Engineer: What stands out on this target's binding site is a tryptophan on a helix, a broad aromatic surface with an arginine nearby. The target is a Lar family restriction alleviation protein from Pseudomonadota, and the binder is a nanobody. Here are the two sequences, each numbered sequentially along its chain.

Target: MAKYQCPVCGFPELREAPYSDGHGSFEICQCCGFQFGVSDNDCNVTFDEWKRVWVARGMPWESSDYLKPAGWNPKEQLKIAGLWDFET

Starting binder: QVQLQESGGGLVQAGGSLRLSCAVSGIIFSNYRMYWYRQAPGKQRELVAIIFRDGVALYADSAKGRFTISRDNTKNTVYLQMDNLKPEDTAVYYCNALRDRNDYWGQGTQVTVSS

Engineer: That tryptophan is the target's Trp50. What does the starting design do around it?

Analyst: In the model, the binder's Ile50 and Phe52 pack on Trp50, and its Asp54 forms a salt bridge with the target's Arg57. Further along, Arg99, Asp100 and Arg101 in CDR3 meet the target's Ser63 to Tyr66 stretch. Every verdict on binding here comes from a computer's prediction about the interface, and the structures are modelled too; nothing is measured.

Engineer: Take Asn31 to Tyr in CDR1, Asp54 to Ser in CDR2 and Arg99 to Trp in CDR3. Is this variant a stronger or weaker binder than the best design so far?

Analyst: Much weaker, by prediction, so none of the three is kept. Asn31 only grazes the target's Ser64, but Asp54 pairs with Arg57, and Arg99 packs on Ser64 and pairs with Asp65. The variant has no reliable modelled pose. Ser54 has no charge to offer Arg57, which may be part of the loss, though three mutations share it.

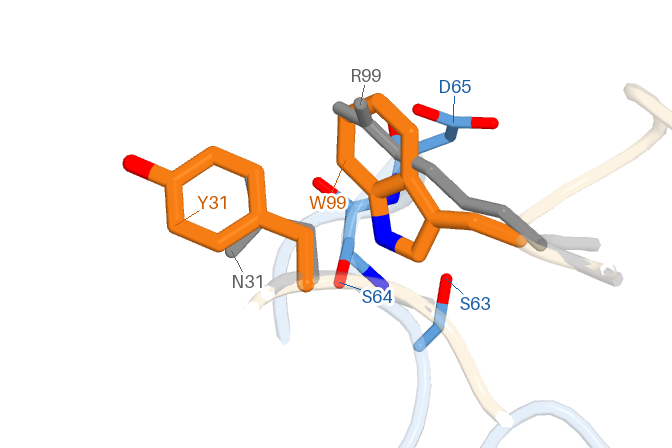
Asn31 to Tyr and Arg99 to Trp laid onto the earlier design's pose, with old side chains gray, new ones orange, and the target's Ser63, Ser64 and Asp65 blue. Here and below, any dashes link polar atoms that lie close in one sampled model; the text counts only contacts that most of the models share.

Engineer: What's the binding outcome of Tyr35 to Asn in CDR1 with Asp100 to Glu in CDR3?

Analyst: No meaningful shift is predicted, and the best design so far stands. Neither Tyr35 nor Asn35 has a steady target contact. Glu100 keeps the hydrogen bond to Ser63 and the packing on Asp65 and Tyr66. It gains packing on Ile28 but loses side-chain hydrogen bonds to the backbone of Ser64 and Asp65. Glu carries the same charge as Asp, which may be why so little changes.

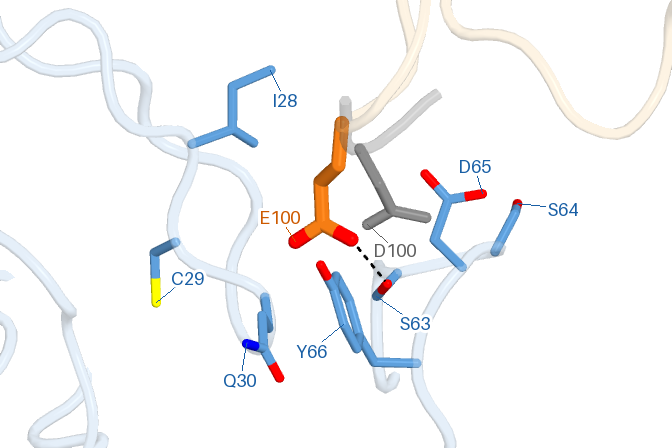
Asp100 to Glu beside the target's Ile28, Ser63, Ser64, Asp65 and Tyr66.

Engineer: Now Phe52 to Tyr alone, in CDR2. Does it render the binder less effective at binding the target?

Analyst: No, it is predicted to be more effective, and Tyr52 is carried forward. Phe52 packs on Trp50 and Arg57. Tyr52 still packs on Trp50, and adds packing on Gly33 and a side-chain hydrogen bond to that residue's backbone. Elsewhere, the binder's Arg33 gains a salt bridge with Glu62 and its Tyr35 a hydrogen bond to Gln35, while Leu47 and Ile50 lose packing. The likely gain is a polar hydroxyl added without giving up the aromatic ring.

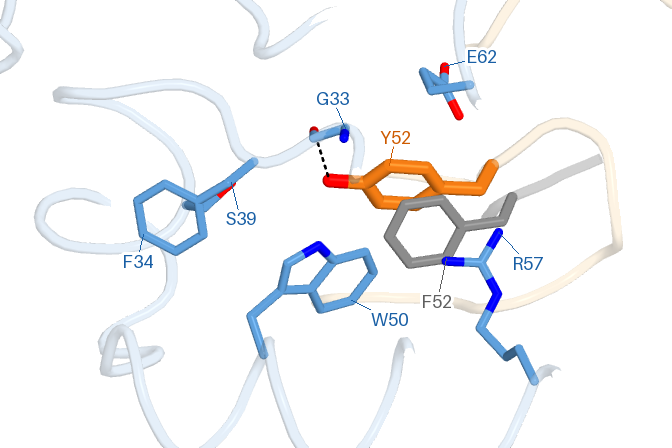
Phe52 to Tyr beside the target's Gly33, Trp50, Arg57 and Glu62.

Engineer: Categorise three CDR2 mutations made together, Tyr52 to Arg, Asp54 to Ala and Tyr59 to Phe: affinity-enhancing, affinity-reducing or affinity-neutral?

Analyst: Strongly affinity-reducing, as predicted, and all three are dropped. Tyr52 had its contacts with Gly33 and Trp50, Asp54 its salt bridge with Arg57, and Tyr59 only a marginal touch on Asp42 and Cys43. The model cannot place the variant dependably. Arg52 adds positive charge in the neighborhood of Arg57 just as Ala54 removes the negative charge, a plausible problem, but the shares can't be separated.

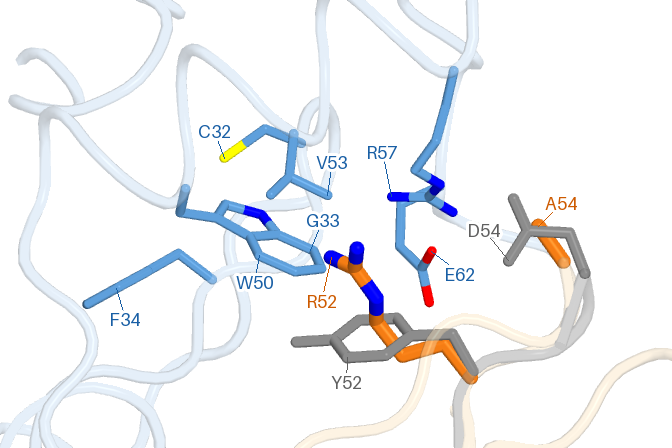
Tyr52 to Arg and Asp54 to Ala laid onto the earlier design's pose, beside the target's Gly33, Trp50, Arg57 and Glu62.

Engineer: In CDR3, Arg99 to Thr and Arg101 to Gln. Does the pair hurt the binder's binding?

Analyst: No, it helps, and by a large predicted margin; both mutations join the best design so far. Arg99's salt bridge with Asp65 gives way to a hydrogen bond from Thr99. Arg101 only packs on Tyr66, whereas Gln101 packs on Asp65 and Tyr66, hydrogen-bonds to Tyr66, and makes a backbone hydrogen bond to Asp65. Smaller or uncharged polar side chains seem to suit this stretch, though the pair doesn't show which mutation matters more.

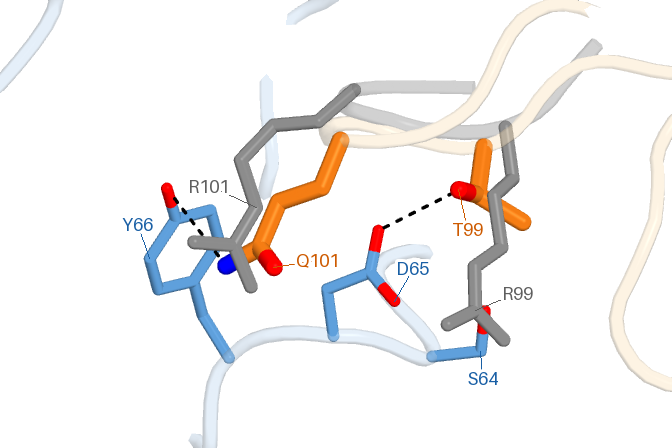
Arg99 to Thr and Arg101 to Gln beside the target's Ser64, Asp65 and Tyr66.

Engineer: Next, Tyr35 to Leu in CDR1 and Asp54 to Trp in CDR2. Is this variant stronger or weaker than the best design so far?

Analyst: Weaker, the model predicts, so neither is kept. Leu35 loses Tyr35's hydrogen bond to Gln35. The binder's Trp54 packs widely, on the target's Trp50, Val53, Trp54, Arg57 and Pro60, and hydrogen-bonds to Glu62, but the salt bridge with Arg57 is gone. The added aromatic surface apparently doesn't repay the lost polar and charged contacts.

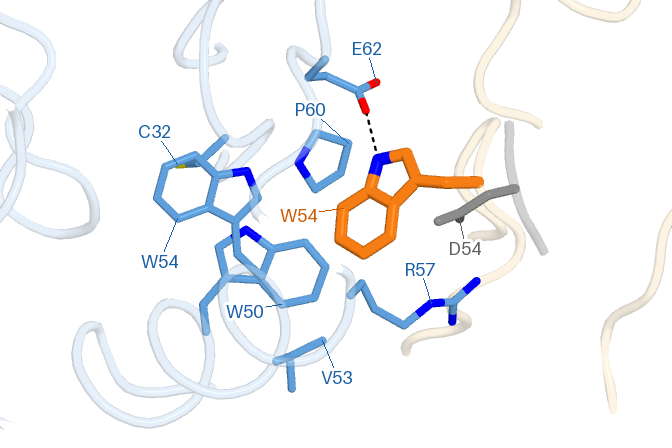
Asp54 to Trp beside the target's Trp50, Val53, Trp54, Arg57, Pro60 and Glu62.

Engineer: What's the binding outcome of Asp100 to Asn with Gln101 to Leu, both in CDR3?

Analyst: A predicted improvement, and both are carried forward. Asp100 sits close to the target's Asp65, like charge near like. Asn100 keeps the hydrogen bond to Ser63, the backbone hydrogen bond to Asp65 and the packing on Asp65 and Tyr66, and adds a hydrogen bond to the backbone of Ile28. Leu101 gives up the hydrogen bond to Tyr66 but keeps the packing and its own backbone hydrogen bond to Asp65. Relief of the charge clash probably contributes, though the two mutations came together.

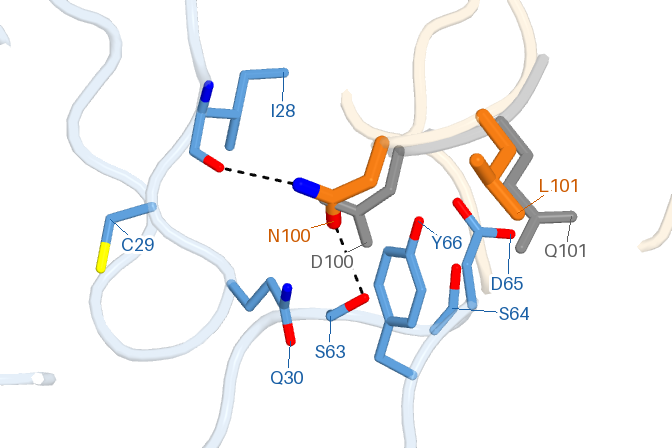
Asp100 to Asn and Gln101 to Leu beside the target's Ile28, Ser63, Asp65 and Tyr66.

Engineer: Asn102 to Asp, also in CDR3. Does it render the binder less effective at binding the target?

Analyst: No; it is predicted to be equally effective, and the best design so far stays as it is. Asn102 only brushes Asp65, and Asp102 puts a second negative charge near it. That might be expected to cost something, but the contact is slight to begin with, which may be why it doesn't show.

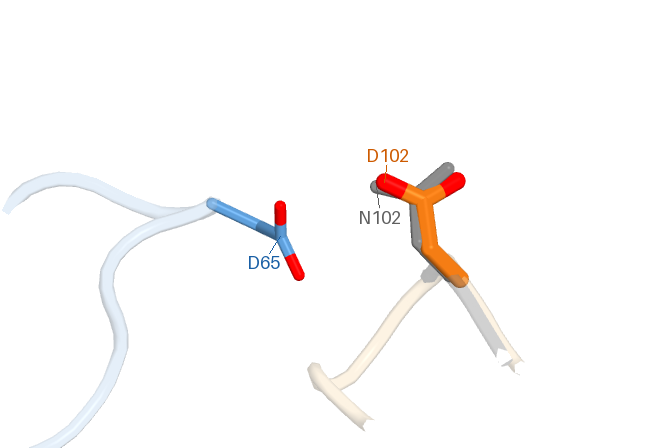
Asn102 to Asp beside the target's Asp65.

Engineer: Categorise Tyr35 to His with Asp54 to Trp: affinity-enhancing, affinity-reducing or affinity-neutral?

Analyst: Affinity-reducing, by prediction, and neither is kept. His35 only just reaches Gln35, where Tyr35 has a hydrogen bond. Trp54 again packs broadly around the target's Trp50 and Pro60 and again has no salt bridge with Arg57. The missing charge is a likely contributor, but position 35 changes in both Trp54 variants, so Trp54 is never isolated.

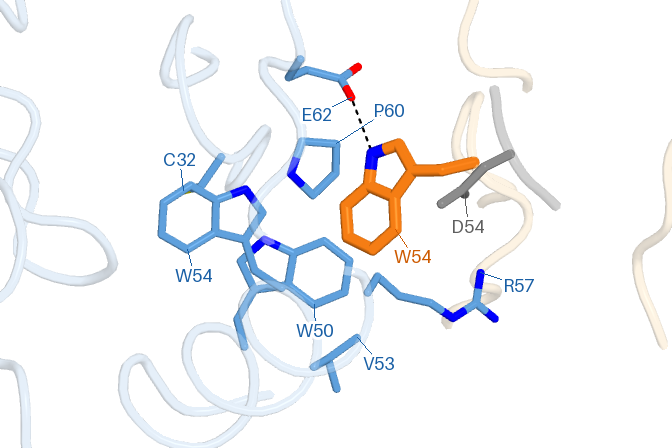
Asp54 to Trp, in the variant with Tyr35 to His, beside the target's Trp50, Val53, Trp54, Arg57, Pro60 and Glu62.

Engineer: Asp54 to Gln and Tyr59 to Thr, both in CDR2. Does this hurt the binder's binding?

Analyst: Yes, it is predicted to hurt binding, and both are set aside. Gln54 replaces the salt bridge with a backbone hydrogen bond to Arg57 and a side-chain one to Glu62. Thr59 touches only Cys43, and lightly, while the binder's Asp61 loses its hydrogen bond to Asn44. Gln is polar but neutral, so it likely can't replace Asp's charge opposite Arg57.

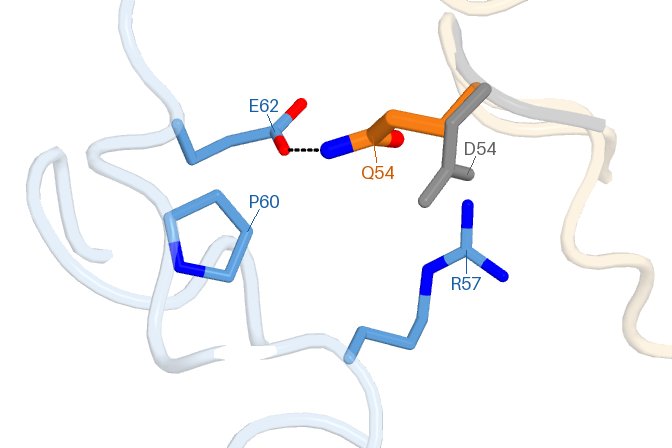
Asp54 to Gln beside the target's Arg57, Pro60 and Glu62.

Engineer: Arg33 to Lys in CDR1, Tyr59 to His in CDR2 and Leu101 to Ile in CDR3: stronger or weaker than the best design so far?

Analyst: Weaker, as predicted, so all three are dropped. Arg33 packs on Ile28 and Gly33 and hydrogen-bonds to Gly33's backbone; Lys33 keeps only the hydrogen bond. His59 touches the target as lightly as Tyr59 did, and Ile101 repeats Leu101's contacts. The packing lost at position 33 is the visible difference, but it isn't tested alone.

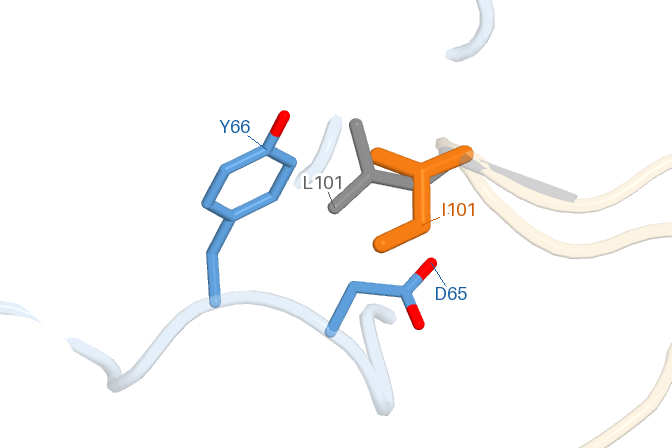
Leu101 to Ile beside the target's Asp65 and Tyr66.

Engineer: What's the binding outcome of Ile50 to Val with Tyr59 to Ile, both in CDR2?

Analyst: A predicted reduction, and neither is carried forward. Ile50 lightly touches Val38 and Cys43, and the smaller Val50 has no steady contact. Ile59 has only a faint contact with Cys43, and Asp61 again loses its hydrogen bond to Asn44. Val's smaller size may matter, but the pair leaves that open.

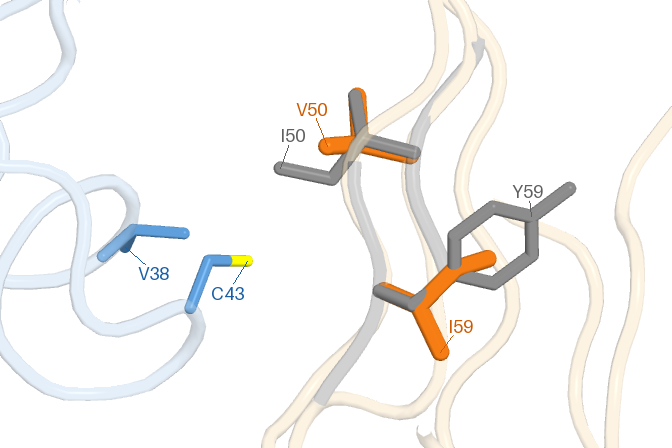
Ile50 to Val and Tyr59 to Ile beside the target's Val38 and Cys43.

Engineer: Thr99 to Ser, in CDR3. Is the binder less effective at binding the target?

Analyst: No; equally effective, by prediction, and Thr99 stays. Both side chains hydrogen-bond to Asp65. The hydroxyl they share is probably what counts.

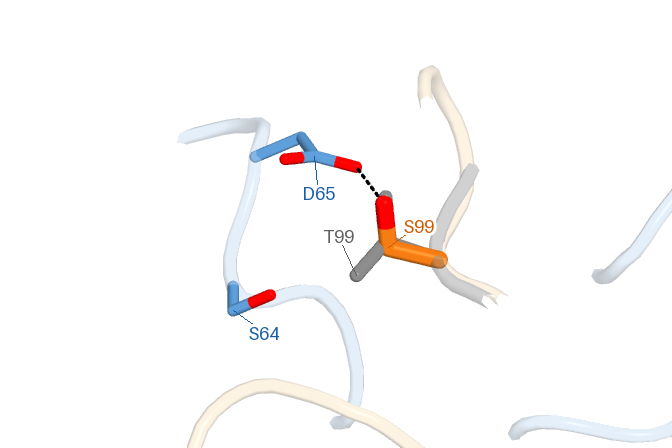
Thr99 to Ser beside the target's Ser64 and Asp65.

Engineer: Categorise Asp54 to Leu with Leu58 to Glu, in CDR2.

Analyst: Strongly affinity-reducing, the model predicts, and both are rejected. Asp54 has its salt bridge, and Leu58 packs on Cys43, Val45 and Trp50. No trustworthy pose comes out for the variant. It removes a charge facing Arg57 and puts one where a greasy side chain was packed, so either could plausibly do harm.

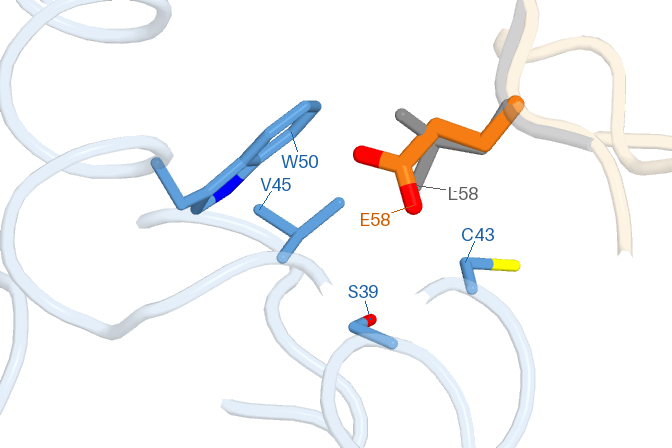
Leu58 to Glu laid onto the earlier design's pose, beside the target's Ser39, Cys43, Val45 and Trp50.

Engineer: Leu58 to Phe by itself keeps that position hydrophobic. Does it hurt the binder's binding?

Analyst: Yes, it is predicted to hurt binding badly, and Leu58 stays. Phe58 packs on the same Cys43, Val45 and Trp50, so the contacts don't explain the drop. The ring's extra bulk may fit poorly.

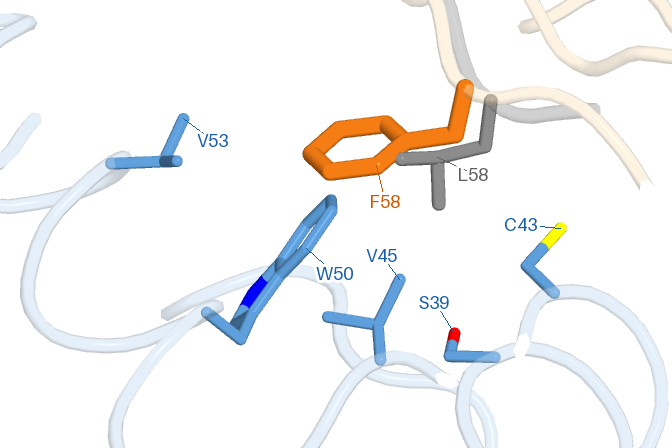
Leu58 to Phe beside the target's Ser39, Cys43, Val45, Trp50 and Val53.

Engineer: And Leu58 to Phe combined with Leu101 to Met in CDR3: stronger or weaker than the best design so far?

Analyst: Much weaker, by prediction, so neither is kept. Phe58 and Met101 both repeat the contacts of the leucines they replace, so again the contacts offer no explanation. Phe58 alone already brings a large predicted loss, so it probably accounts for much of this one.

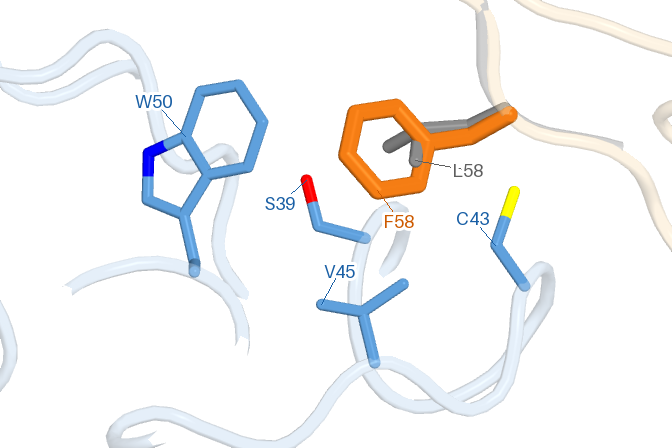
Leu58 to Phe, in the variant with Leu101 to Met, beside the target's Ser39, Cys43, Val45 and Trp50.

Engineer: What's the binding outcome of Leu58 to Asp alone?

Analyst: A large predicted reduction, and Leu58 stays. The model finds no dependable pose. A charged side chain likely suits poorly a spot where Leu58 packs on Cys43, Val45 and Trp50.

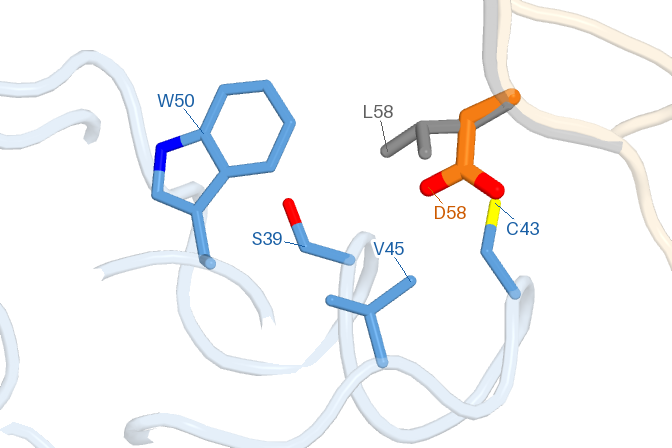
Leu58 to Asp laid onto the earlier design's pose, beside the target's Ser39, Cys43, Val45 and Trp50.

Engineer: Tyr52 to Val and Val56 to Phe in CDR2, plus Asn102 to Asp in CDR3. Is this variant less effective at binding the target?

Analyst: No, more effective, by prediction, and all three are carried forward. Val52 gives up Tyr52's hydrogen bond to Gly33 and its packing, and barely reaches Arg57. Phe56 packs on Trp50 and Arg57, as Val56 did, and adds Val53. Asp102 again sits near Asp65, a mutation predicted neutral by itself. Phe56's larger aromatic surface may outweigh what Val52 gives up, but those two aren't separated.

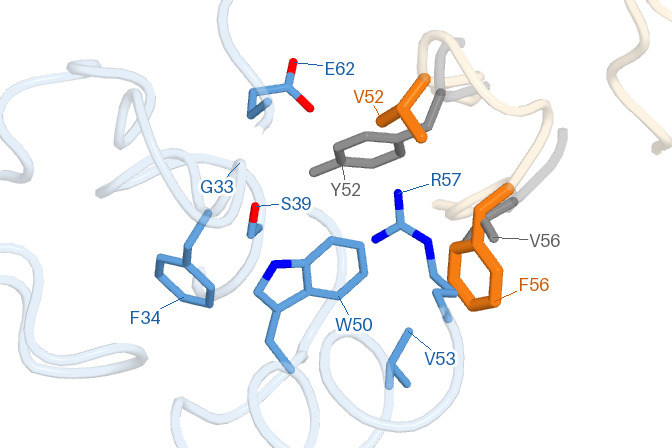
Tyr52 to Val and Val56 to Phe beside the target's Gly33, Trp50, Val53, Arg57 and Glu62.

Engineer: Categorise Asp54 to Glu with Tyr59 to Ile, both in CDR2.

Analyst: Strongly affinity-reducing, as predicted, and neither is kept. Glu54 has the same charge as Asp54 but no steady contact, so the salt bridge with Arg57 is lost. The binder's Arg33 also loses its salt bridge with Glu62, though Arg53 gains one. Ile59 touches the target as lightly as Tyr59. Glu's extra length may suit this spot badly.

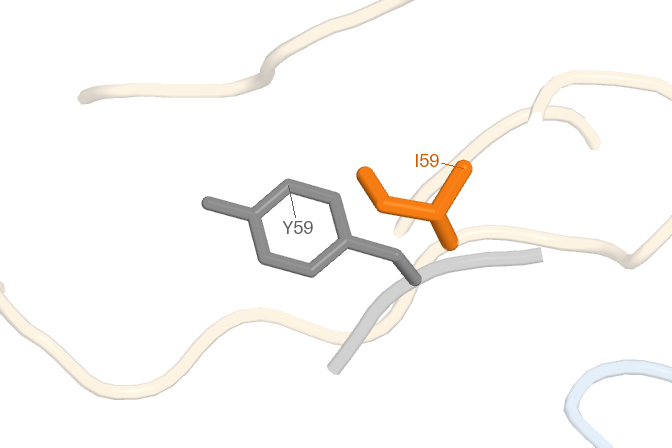
Tyr59 to Ile, with no target residue close enough to be drawn.

Engineer: So which design ends up best?

Analyst: The one with Val52, Phe56, Thr99, Asn100, Leu101 and Asp102, predicted to bind far better than the start.

Final design: QVQLQESGGGLVQAGGSLRLSCAVSGIIFSNYRMYWYRQAPGKQRELVAIIVRDGFALYADSAKGRFTISRDNTKNTVYLQMDNLKPEDTAVYYCNALTNLDDYWGQGTQVTVSS

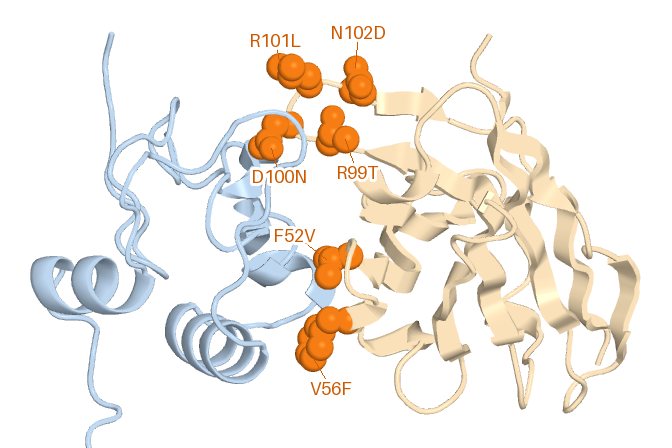
The whole final complex, target pale blue and binder pale orange, with side chains that differ from the start as orange spheres.

Engineer: What does this target want from a binder?

Analyst: The predictions favor a short negative side chain at position 54, facing Arg57. Ser, Ala, Trp, Gln, Leu and Glu all appear in weaker variants, though always alongside other mutations. Position 58 favors Leu, packed on Cys43 and Trp50: Phe and Asp each fail alone, so avoid both bulk and charge there. Phe56 adds aromatic packing on Trp50, Val53 and Arg57, with its credit shared. Position 52 is more flexible, since Phe, Tyr and Val all appear in a best design, but Arg arrives in a variant that fails.

Engineer: And in CDR1 and CDR3?

Analyst: Near Asp65, a small hydroxyl at 99 is favored, Thr or Ser alike. Asn100 fits well, bonding to Ser63 and Ile28 without a negative charge, and Leu101 packs on Tyr66. Asp102 is tolerated rather than clearly helpful. In CDR1, keeping Arg33 and Tyr35 is the cautious choice, because Lys33, Leu35 and His35 appear only in weaker combinations. The same caution covers Ile50 and Tyr59. The broad lesson is to match Arg57 with a short acid, keep the surface around Trp50 hydrophobic but well sized, and meet Asp65 with small polar groups. Whether any of these designs truly binds remains unknown.